# Fitting a Nanobody to a Mixed Polar and Greasy Surface

How can one small binder satisfy a surface that is greasy in the middle and charged at the edge? That is the problem this site poses. Strands and loops offer tyrosine, leucine and methionine side chains, which favor nonpolar partners. Around them lie serines, a histidine, a glutamate and lysines, which favor polar or charged ones, and stretches of loop backbone that can take hydrogen bonds.

The target is a YdhG-like domain-containing protein from Actinomycetota, and the binder is a nanobody, a single antibody domain that reaches its target through three loops, CDR1 to CDR3. Every structure and every effect on binding described here is computed, not measured by experiment. Whether any of these designs really binds is unknown.

Target sequence: MPRTVIDDYLDTVAPVPRATLEKLRQDLHSLLPGVEECISYGLPAFRHDGVVLAAFAAGKQFCSYYPMSGSVLSRIPEAERFEQTKGSLHFDHDRPLPKALVKKMVNERRRIELEKRAKRVKK

Starting binder sequence: EVQLVESGGGLVQPGGSLRLSCAASGRLFEDLLIGWFRQAPGQEREFVALIHWLVAYTDYSDSAKGRFTISRDNAKNTVYLQMNSLKPEDTGVYFCAARAPGPDDVQYWGQGTQVTVSS

A model of the two together, with the target as the first chain:
Amino acid sequence: MPRTVIDDYLDTVAPVPRATLEKLRQDLHSLLPGVEECISYGLPAFRHDGVVLAAFAAGKQFCSYYPMSGSVLSRIPEAERFEQTKGSLHFDHDRPLPKALVKKMVNERRRIELEKRAKRVKK
Amino acid sequence: EVQLVESGGGLVQPGGSLRLSCAASGRLFEDLLIGWFRQAPGQEREFVALIHWLVAYTDYSDSAKGRFTISRDNAKNTVYLQMNSLKPEDTGVYFCAARAPGPDDVQYWGQGTQVTVSS
Repeated sequence: MPRTVIDDYLDTVAPVPRATLEKLRQDLHSLLPGVEECISYGLPAFRHDGVVLAAFAAGKQFCSYYPMSGSVLSRIPEAERFEQTKGSLHFDHDRPLPKALVKKMVNERRRIELEKRAKRVKK
Repeated sequence: EVQLVESGGGLVQPGGSLRLSCAASGRLFEDLLIGWFRQAPGQEREFVALIHWLVAYTDYSDSAKGRFTISRDNAKNTVYLQMNSLKPEDTGVYFCAARAPGPDDVQYWGQGTQVTVSS
């Protein structure tokens, strides 16, 4: 696969969180066939059908997952064990997110986008 | 939870400058876009500028471009808005605001600081 902007980002990340984020990257491609890697809000991100559905970053003490909506995490009970804001979820540098949780977050974000598209058709 | 405290508002003449500060505290604010909205009397709050703590990202409204600069000092957990060439139309309450990346609304608001541009 050709080098992308996410490879450029990951080159700046220390080895342990880099491996953790690489696993998340692979899971997102598995869950979203044909997903496009991009930069959104300055973050490595994943676009599918014109919609950014996920982004991530490494901080000094943790990794962050961004569901790209403030309404996602509150609807997923499995997310409660992670430190979070309404629109970000923290996980340890050496503890990848379970793929099942990533799937739920991506699916909920997609559901929110489909609701928004249904409303826009009225106008 | 994220808490945001603004300072630096005041009275200034047209053409003058002010620097607003927003001190952030709490867990996890580094994940967010932080910046500024403003509200003139009888108007809705309008976007001014945003910055991300961890990555090189800024965004400005059309009215702010070229006159205002948003910046951050990560050691002080503070975001700044440098406002130059102020006009009476810039008068209003300036709110520090934080939101996650994405199309959603602001999730955390400060109390606001008054900026008045008048002769």

Residues are numbered sequentially along each chain, not by an antibody scheme. In the starting model, binder Asp31 hydrogen-bonds to target Ser64, Ser88 and His90, binder Arg27 forms a salt bridge with target Glu83, and binder Pro101 sits among target Tyr41, Leu43, Tyr66 and Met68. Each variant below changes the best design so far.

## 1. Pro103→Ala

Binder Pro103, in CDR3, makes only slight contact with target Tyr41, Met68, Arg109 and Lys116. If the Pro103→Ala variant were made, would it lose grip on the target?

No, its grip is predicted to tighten, and Ala103 is carried forward. The contacts don't explain this. Alanine only grazes target Gly70, while neighboring Gly102 loses a backbone hydrogen bond to Tyr41 and Asp104 loses its contact with Ser69 and a hydrogen bond to the backbone of Gly70.

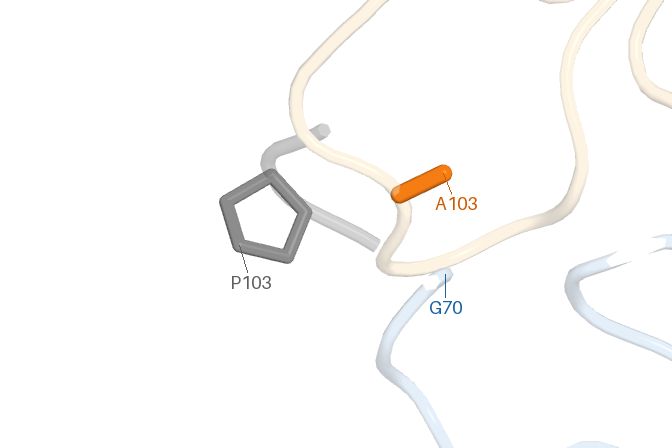
Close-up of Pro103→Ala, the old binder laid onto the new pose, with the old side chain gray, the new one orange and target Gly70 blue. Only one of the repeated predictions is pictured each time, with dashes for its possible hydrogen bonds; only those that persist from model to model count as bonds in the text.

## 2. Val55→Leu

Binder Val55, in CDR2, rests against target Gly42 and Leu43. Leucine is also nonpolar, but larger. Is this binder a worse binder after Val55→Leu than the best design so far is?

Yes, it is predicted to bind worse, so Val55 stays. Leu55 touches the same two residues, but binder Asp31, Leu54 and Pro101 lose contacts with Ser88, Gly59 and Met68 respectively. Perhaps the extra bulk disturbs the fit without earning a new contact.

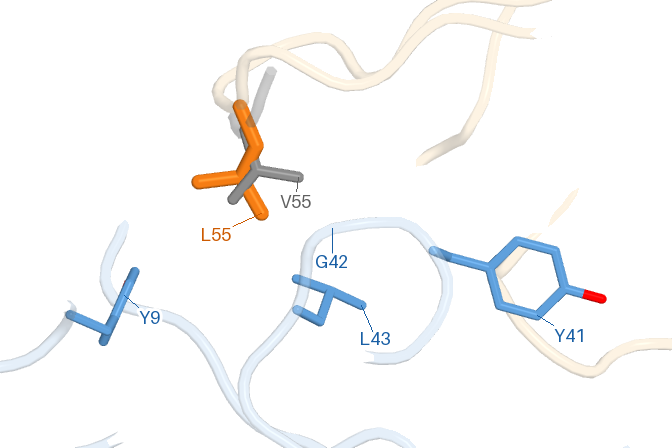
Close-up of Val55→Leu, with target Tyr9, Tyr41, Gly42 and Leu43.

## 3. Tyr57→Arg

Binder Tyr57, in CDR2, lays its aromatic side chain against target Tyr41 and Gly42. I hope you don't mind my asking, but does Tyr57→Arg reduce how well the binder holds onto the target?

Yes, the predicted hold is greatly reduced, and Tyr57 is kept. Arg57 merely brushes Gly42 and no longer meets Tyr41. Nearby, binder Leu54 loses Gly59 and Val55 loses Leu43. The likely cost is the aromatic surface that had lain against Tyr41.

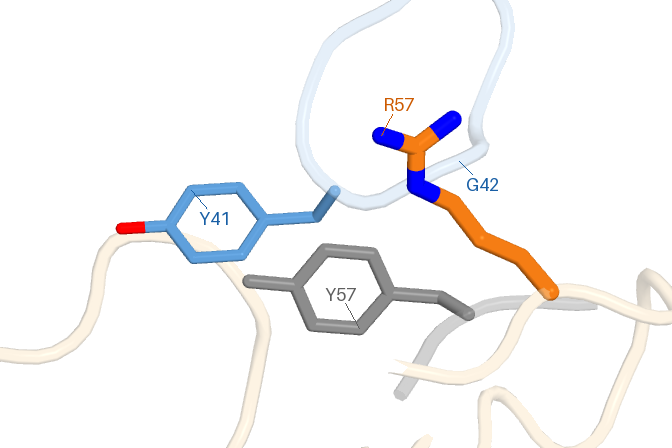
Close-up of Tyr57→Arg, with target Tyr41 and Gly42.

## 4. Leu54→Arg

Binder Leu54, in CDR2, sits against target Gly59, beside exposed loop backbone. Summarize the binding consequence of the Leu54→Arg variant for the target.

Reduced binding is predicted, so Leu54 remains. Arg54 keeps the contact with Gly59 and adds a hydrogen bond to the backbone of Ala58, and binder Gln107 now meets target Lys86. Against that, Pro101 loses Met68. One plausible reading is that placing a charge against this largely nonpolar patch costs more than the new hydrogen bond returns.

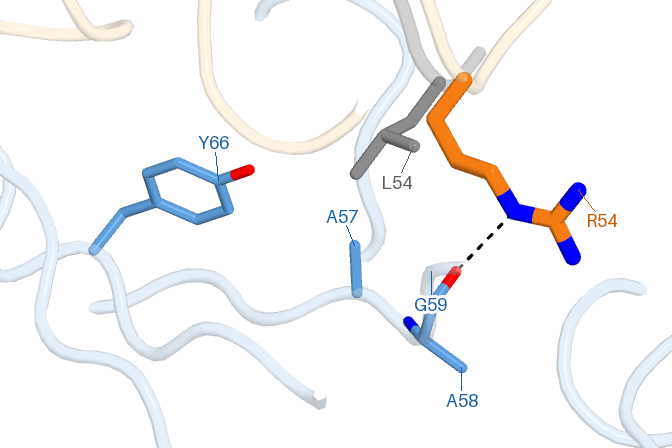
Close-up of Leu54→Arg, with target Ala57, Ala58, Gly59 and Tyr66.

## 5. Ala100→Asn

Binder Ala100, in CDR3, touches target Gly87, with the polar side chain of target Thr85 close by. Can the Ala100→Asn variant out-bind the best design so far?

No, it is predicted to fall short, and Ala100 stays. Asn100 does hydrogen-bond to Thr85 while still touching Gly87. Binder Arg99 gains a hydrogen bond to Tyr41, and the backbone of Gly102 gains two, to the backbones of Met68 and Ser69. Asp31, however, loses its backbone hydrogen bond to Tyr66 and its contacts with Ser88 and His90, which may outweigh those gains.

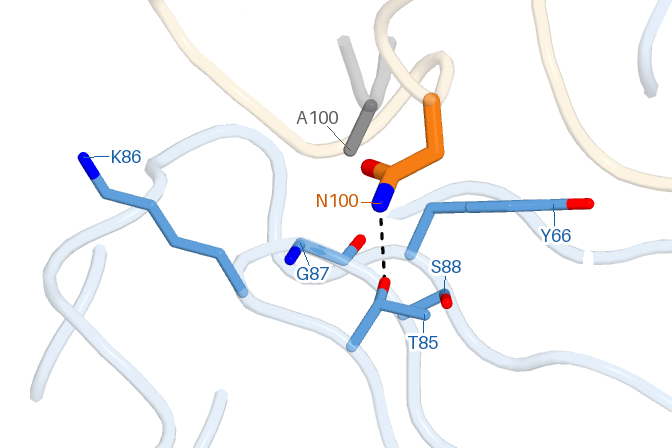
Close-up of Ala100→Asn, with target Tyr66, Thr85, Lys86, Gly87 and Ser88.

## 6. Tyr57→Val

Tyr57 is again the residue replaced, this time by a small, nonpolar one. It still lies against target Tyr41 and Gly42. If the Tyr57→Val variant were made, would it lose grip on the target?

Yes, its grip is predicted to loosen greatly, so Tyr57 is retained. Val57 keeps Gly42 but not Tyr41, and a new contact between binder Gln107 and target Lys86 does not make up for it. Arginine and valine have little in common except that neither is aromatic, which suggests that the ring is what matters here.

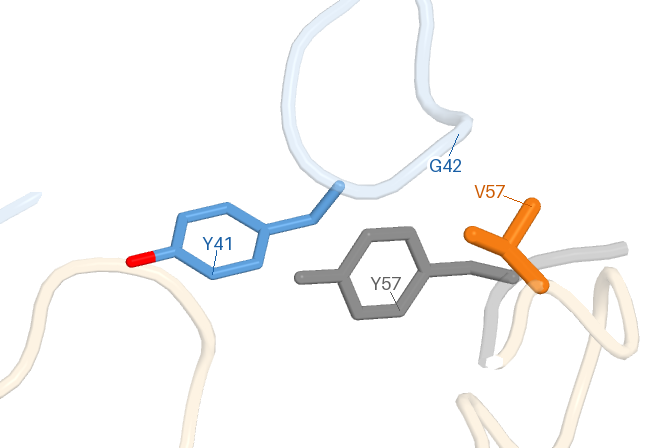
Close-up of Tyr57→Val, with target Tyr41 and Gly42.

## 7. Asp31→Asn

Binder Asp31, in CDR1, hydrogen-bonds to target Ser64, Ser88 and His90, and its backbone bonds to Tyr66. Asparagine has nearly the same size and shape but no negative charge. Is this binder a worse binder after Asp31→Asn than the best design so far is?

Yes, it is predicted to bind worse, and Asp31 stays. Asn31 keeps the hydrogen bond to Ser64 and the backbone one to Tyr66, and adds a side-chain bond to Tyr66, but loses Ser88 and His90. Leu54 also loses Gly59. The missing charge probably weakens the pairing with this polar cluster.

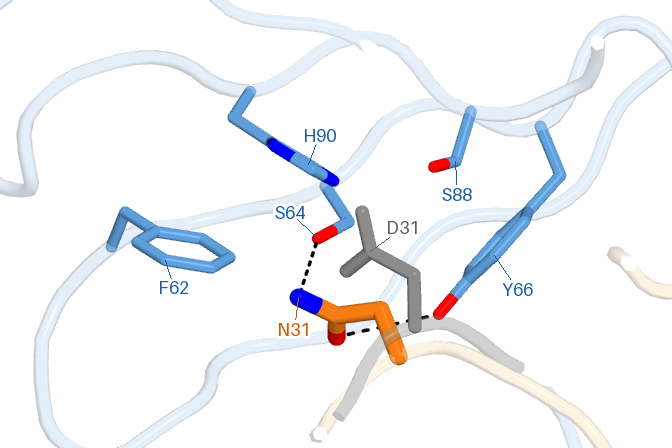
Close-up of Asp31→Asn, with target Phe62, Ser64, Tyr66, Ser88 and His90.

## 8. His52→Met

Binder His52, in CDR2, lies near target Tyr41, Leu43 and Tyr66 but makes little contact with any of them. I hope you don't mind my asking, but does His52→Met reduce how well the binder holds onto the target?

No, the predicted hold becomes firmer, and Met52 joins Ala103 in the best design so far. Met52 settles against Leu43, and Gln107 reaches Lys86, although Leu54 loses Gly59. A nonpolar side chain likely suits Leu43 better than a polar histidine does.

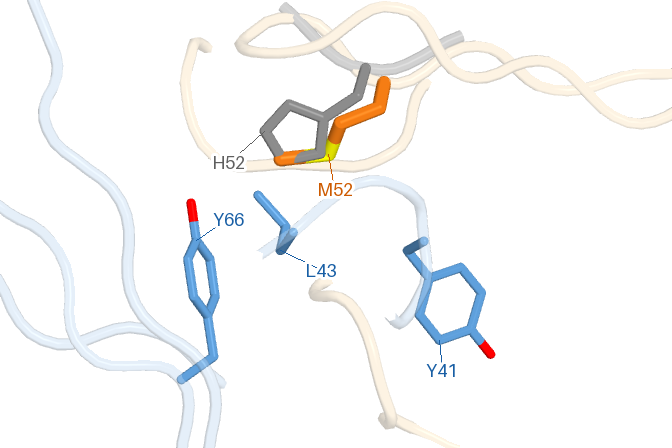
Close-up of His52→Met, with target Tyr41, Leu43 and Tyr66.

## 9. Pro101→Ile

Binder Pro101, in CDR3, nestles among target Tyr41, Leu43, Tyr66 and Met68. Isoleucine is nonpolar too, but bulkier and without the ring. Summarize the binding consequence of the Pro101→Ile variant for the target.

Reduced binding is predicted, so Pro101 stays. Ile101 keeps three of those neighbors but not Leu43. Binder Arg27 and Leu28 lose contact with Glu83, and Ala100 moves from Gly87 to Lys86. Proline's compact, rigid ring may simply fit this spot better.

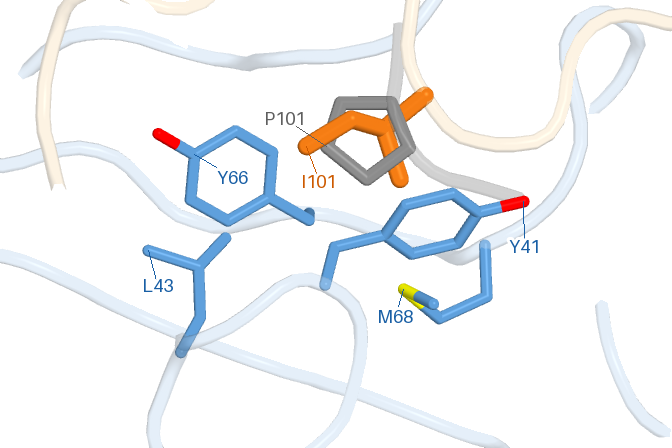
Close-up of Pro101→Ile, with target Tyr41, Leu43, Tyr66 and Met68.

## 10. Pro101→Leu

At the same position, leucine offers another nonpolar side chain in a different shape. Pro101 still contacts target Tyr41, Leu43, Tyr66 and Met68. Can the Pro101→Leu variant out-bind the best design so far?

No, it is predicted to fall far short, and Pro101 is kept. Leu101, like isoleucine, loses Leu43 and keeps the other three. Binder Arg27 loses contact with Glu83, and Asp31 loses its hydrogen bond to Ser64 and its contact with His90. Being nonpolar is apparently not enough here; shape seems to count as well.

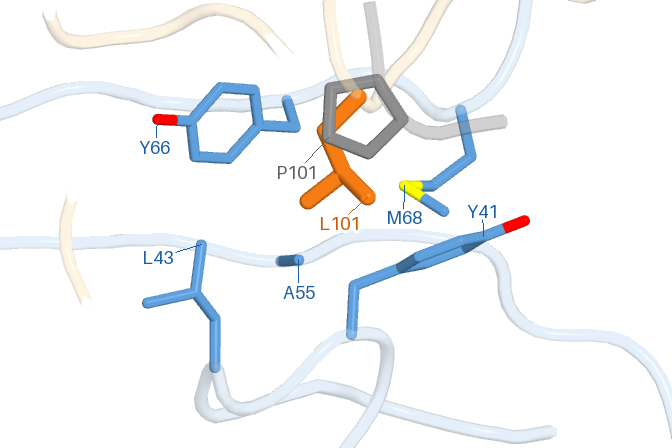
Close-up of Pro101→Leu, with target Tyr41, Leu43, Ala55, Tyr66 and Met68.

## 11. Pro101→Lys

Now a long, positively charged side chain replaces Pro101 amid the same four target residues. If the Pro101→Lys variant were made, would it lose grip on the target?

Yes, its grip is predicted to loosen greatly, and Pro101 stays. The model does not place this variant reliably on the target, so there are no new contacts to interpret. A charge is likely a poor match for a pocket lined by Leu43, Met68 and two tyrosines.

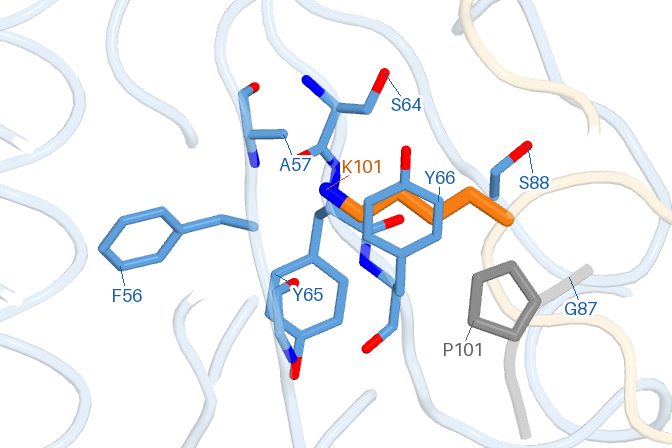
Close-up of Pro101→Lys, the variant laid onto the earlier design's pose, with target Ala55, Phe56, Ala57, Ser64, Tyr65, Tyr66, Gly87 and Ser88.

## 12. Ala103→Arg

Binder Ala103, in CDR3, just grazes target Gly70, so there may seem to be room for something longer. Is this binder a worse binder after Ala103→Arg than the best design so far is?

Yes, it is predicted to bind far worse, and Ala103 remains. Arg103 touches Gly70 and Lys86 and hydrogen-bonds to the backbone of Lys86. Yet binder Asp104 loses its salt bridge with target Lys116, and Pro101 loses Met68. Adding positive charge beside a target lysine is a probable handicap.

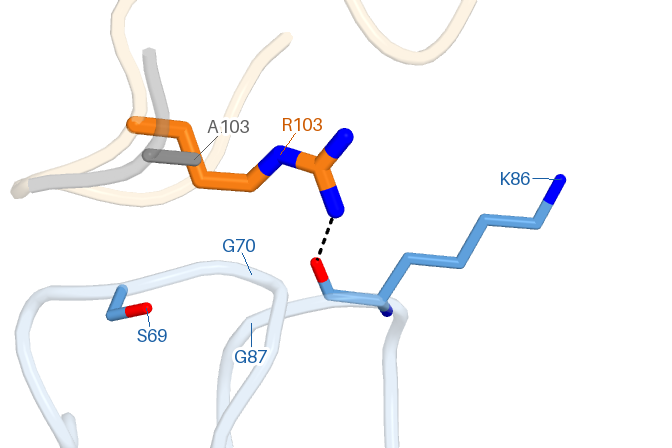
Close-up of Ala103→Arg, with target Ser69, Gly70, Lys86 and Gly87.

## 13. Val55→Thr

Binder Val55 still rests against target Gly42 and Leu43. Threonine is about the same size but carries a hydroxyl group. I hope you don't mind my asking, but does Val55→Thr reduce how well the binder holds onto the target?

No, the predicted hold becomes firmer, and Thr55 is carried forward with Ala103 and Met52. Thr55 keeps both contacts and adds a hydrogen bond to the backbone of Tyr41. Asp31 now also touches Phe62 and Ser64, and Gln107 hydrogen-bonds to the backbone of Lys86, while Tyr57 loses Gly42. The likely gain is a polar link at no cost in size.

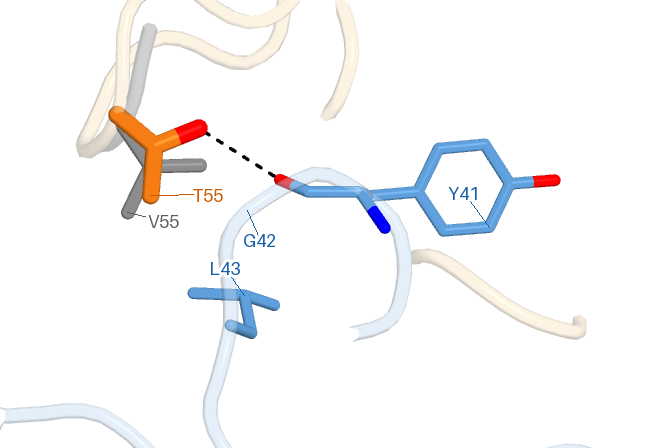
Close-up of Val55→Thr, with target Tyr41, Gly42 and Leu43.

## 14. Leu33→Ala

Binder Leu33, in CDR1, lies against target Tyr41. Alanine trims most of that side chain away. Summarize the binding consequence of the Leu33→Ala variant for the target.

Reduced binding is predicted, so Leu33 stays. Ala33 scarcely reaches Tyr41. Binder Leu50 moves into contact with that tyrosine and Arg99 hydrogen-bonds to it, but Asp31 loses Phe62. The shortfall probably reflects lost nonpolar surface against Tyr41.

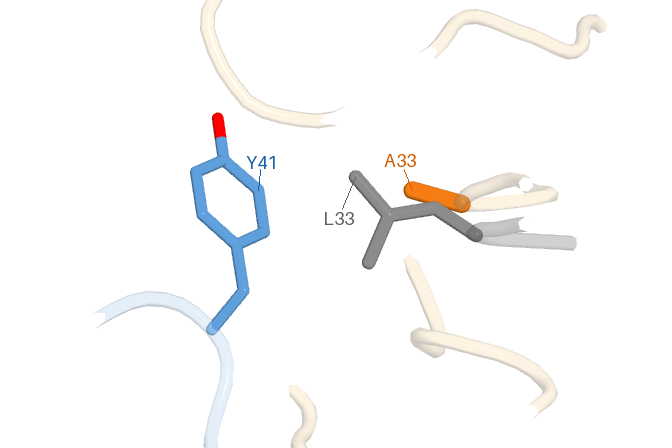
Close-up of Leu33→Ala, with target Tyr41.

## 15. Leu54→Tyr

Binder Leu54 now makes only light contact with target Ala57, Ala58, Gly59 and Tyr66. Tyrosine is larger and aromatic. Can the Leu54→Tyr variant out-bind the best design so far?

No, it is predicted to tie, and Leu54 is kept. Tyr54 sits more fully against Ala57 and Gly59, and Met52 gains Tyr41, but Arg27 loses a contact with Glu83. These changes may roughly cancel.

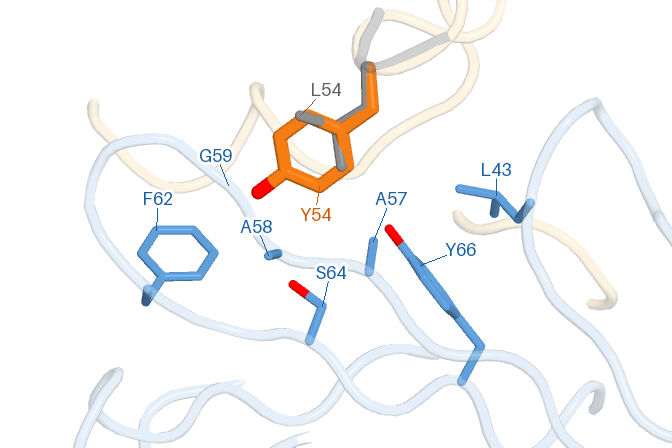
Close-up of Leu54→Tyr, with target Leu43, Ala57, Ala58, Gly59, Phe62, Ser64 and Tyr66.

## 16. Gly102→Ser

Binder Gly102, in CDR3, passes close to target Tyr41, Met68, Ser69 and Gly70 with little real contact. If the Gly102→Ser variant were made, would it lose grip on the target?

Yes, its grip is predicted to loosen, and Gly102 stays. This is surprising, because Ser102 touches Pro67, Met68, Ser69 and Gly87, and hydrogen-bonds through its side chain to the backbones of Met68 and Gly87 and through its own backbone to those of Ser69 and Gly70. Asp31 and Arg99 also gain hydrogen bonds, to Tyr66 and Tyr41. On the other side, Arg27 loses contacts with Phe62 and Glu83, and Asp31 loses Phe62. The contacts alone don't settle the matter; lost glycine flexibility is one possibility.

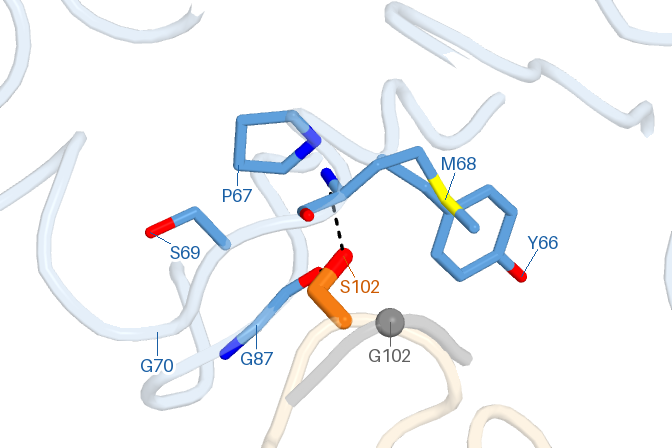
Close-up of Gly102→Ser, with target Tyr66, Pro67, Met68, Ser69, Gly70 and Gly87.

## The design that remains

The overall best design carries Pro103→Ala, His52→Met and Val55→Thr, and is predicted to bind far better than the starting binder.

Final binder sequence: EVQLVESGGGLVQPGGSLRLSCAASGRLFEDLLIGWFRQAPGQEREFVALIMWLTAYTDYSDSAKGRFTISRDNAKNTVYLQMNSLKPEDTGVYFCAARAPGADDVQYWGQGTQVTVSS

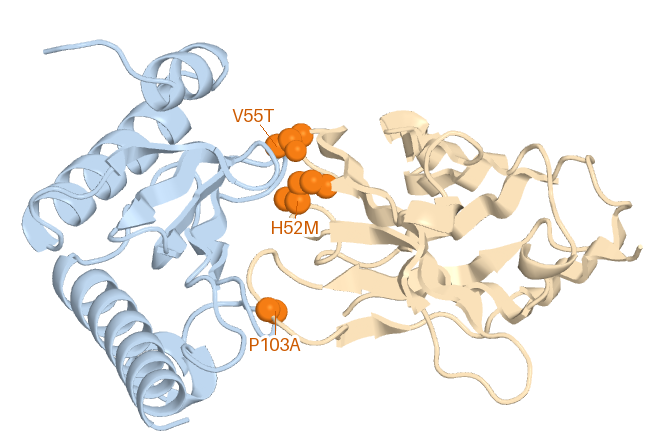
The whole final complex, target pale blue and binder pale orange, with the side chains that differ from the start as orange spheres.

## What this target wants from a binder

The predictions favor a nonpolar center. Around target Tyr41 and Leu43, they favor an aromatic ring at binder position 57, leucine rather than alanine at 33, and methionine rather than histidine at 52. Position 101 favors proline: isoleucine, leucine and lysine all fare worse there, so neither greasy bulk nor charge is a safe replacement.

Polar groups help where they meet a partner without disturbing the fit. Position 31 favors aspartate, facing target Ser64, Ser88 and His90. Position 55 favors a small side chain that can also hydrogen-bond, with threonine ahead of valine and leucine behind it. Binder Arg27 beside target Glu83, and Gln107 beside Lys86, look useful in the final model, but neither is varied here.

In CDR3, the predictions favor small residues: alanine at 100 and 103, and glycine at 102. Arginine at 103, near target Lys86, is best avoided, though why alanine beats proline there remains unclear. Position 54 accepts leucine or tyrosine about equally, but not arginine. Above all, a new hydrogen bond is no guarantee: at positions 54, 100, 102 and 103, substitutions that add one are still predicted to weaken binding.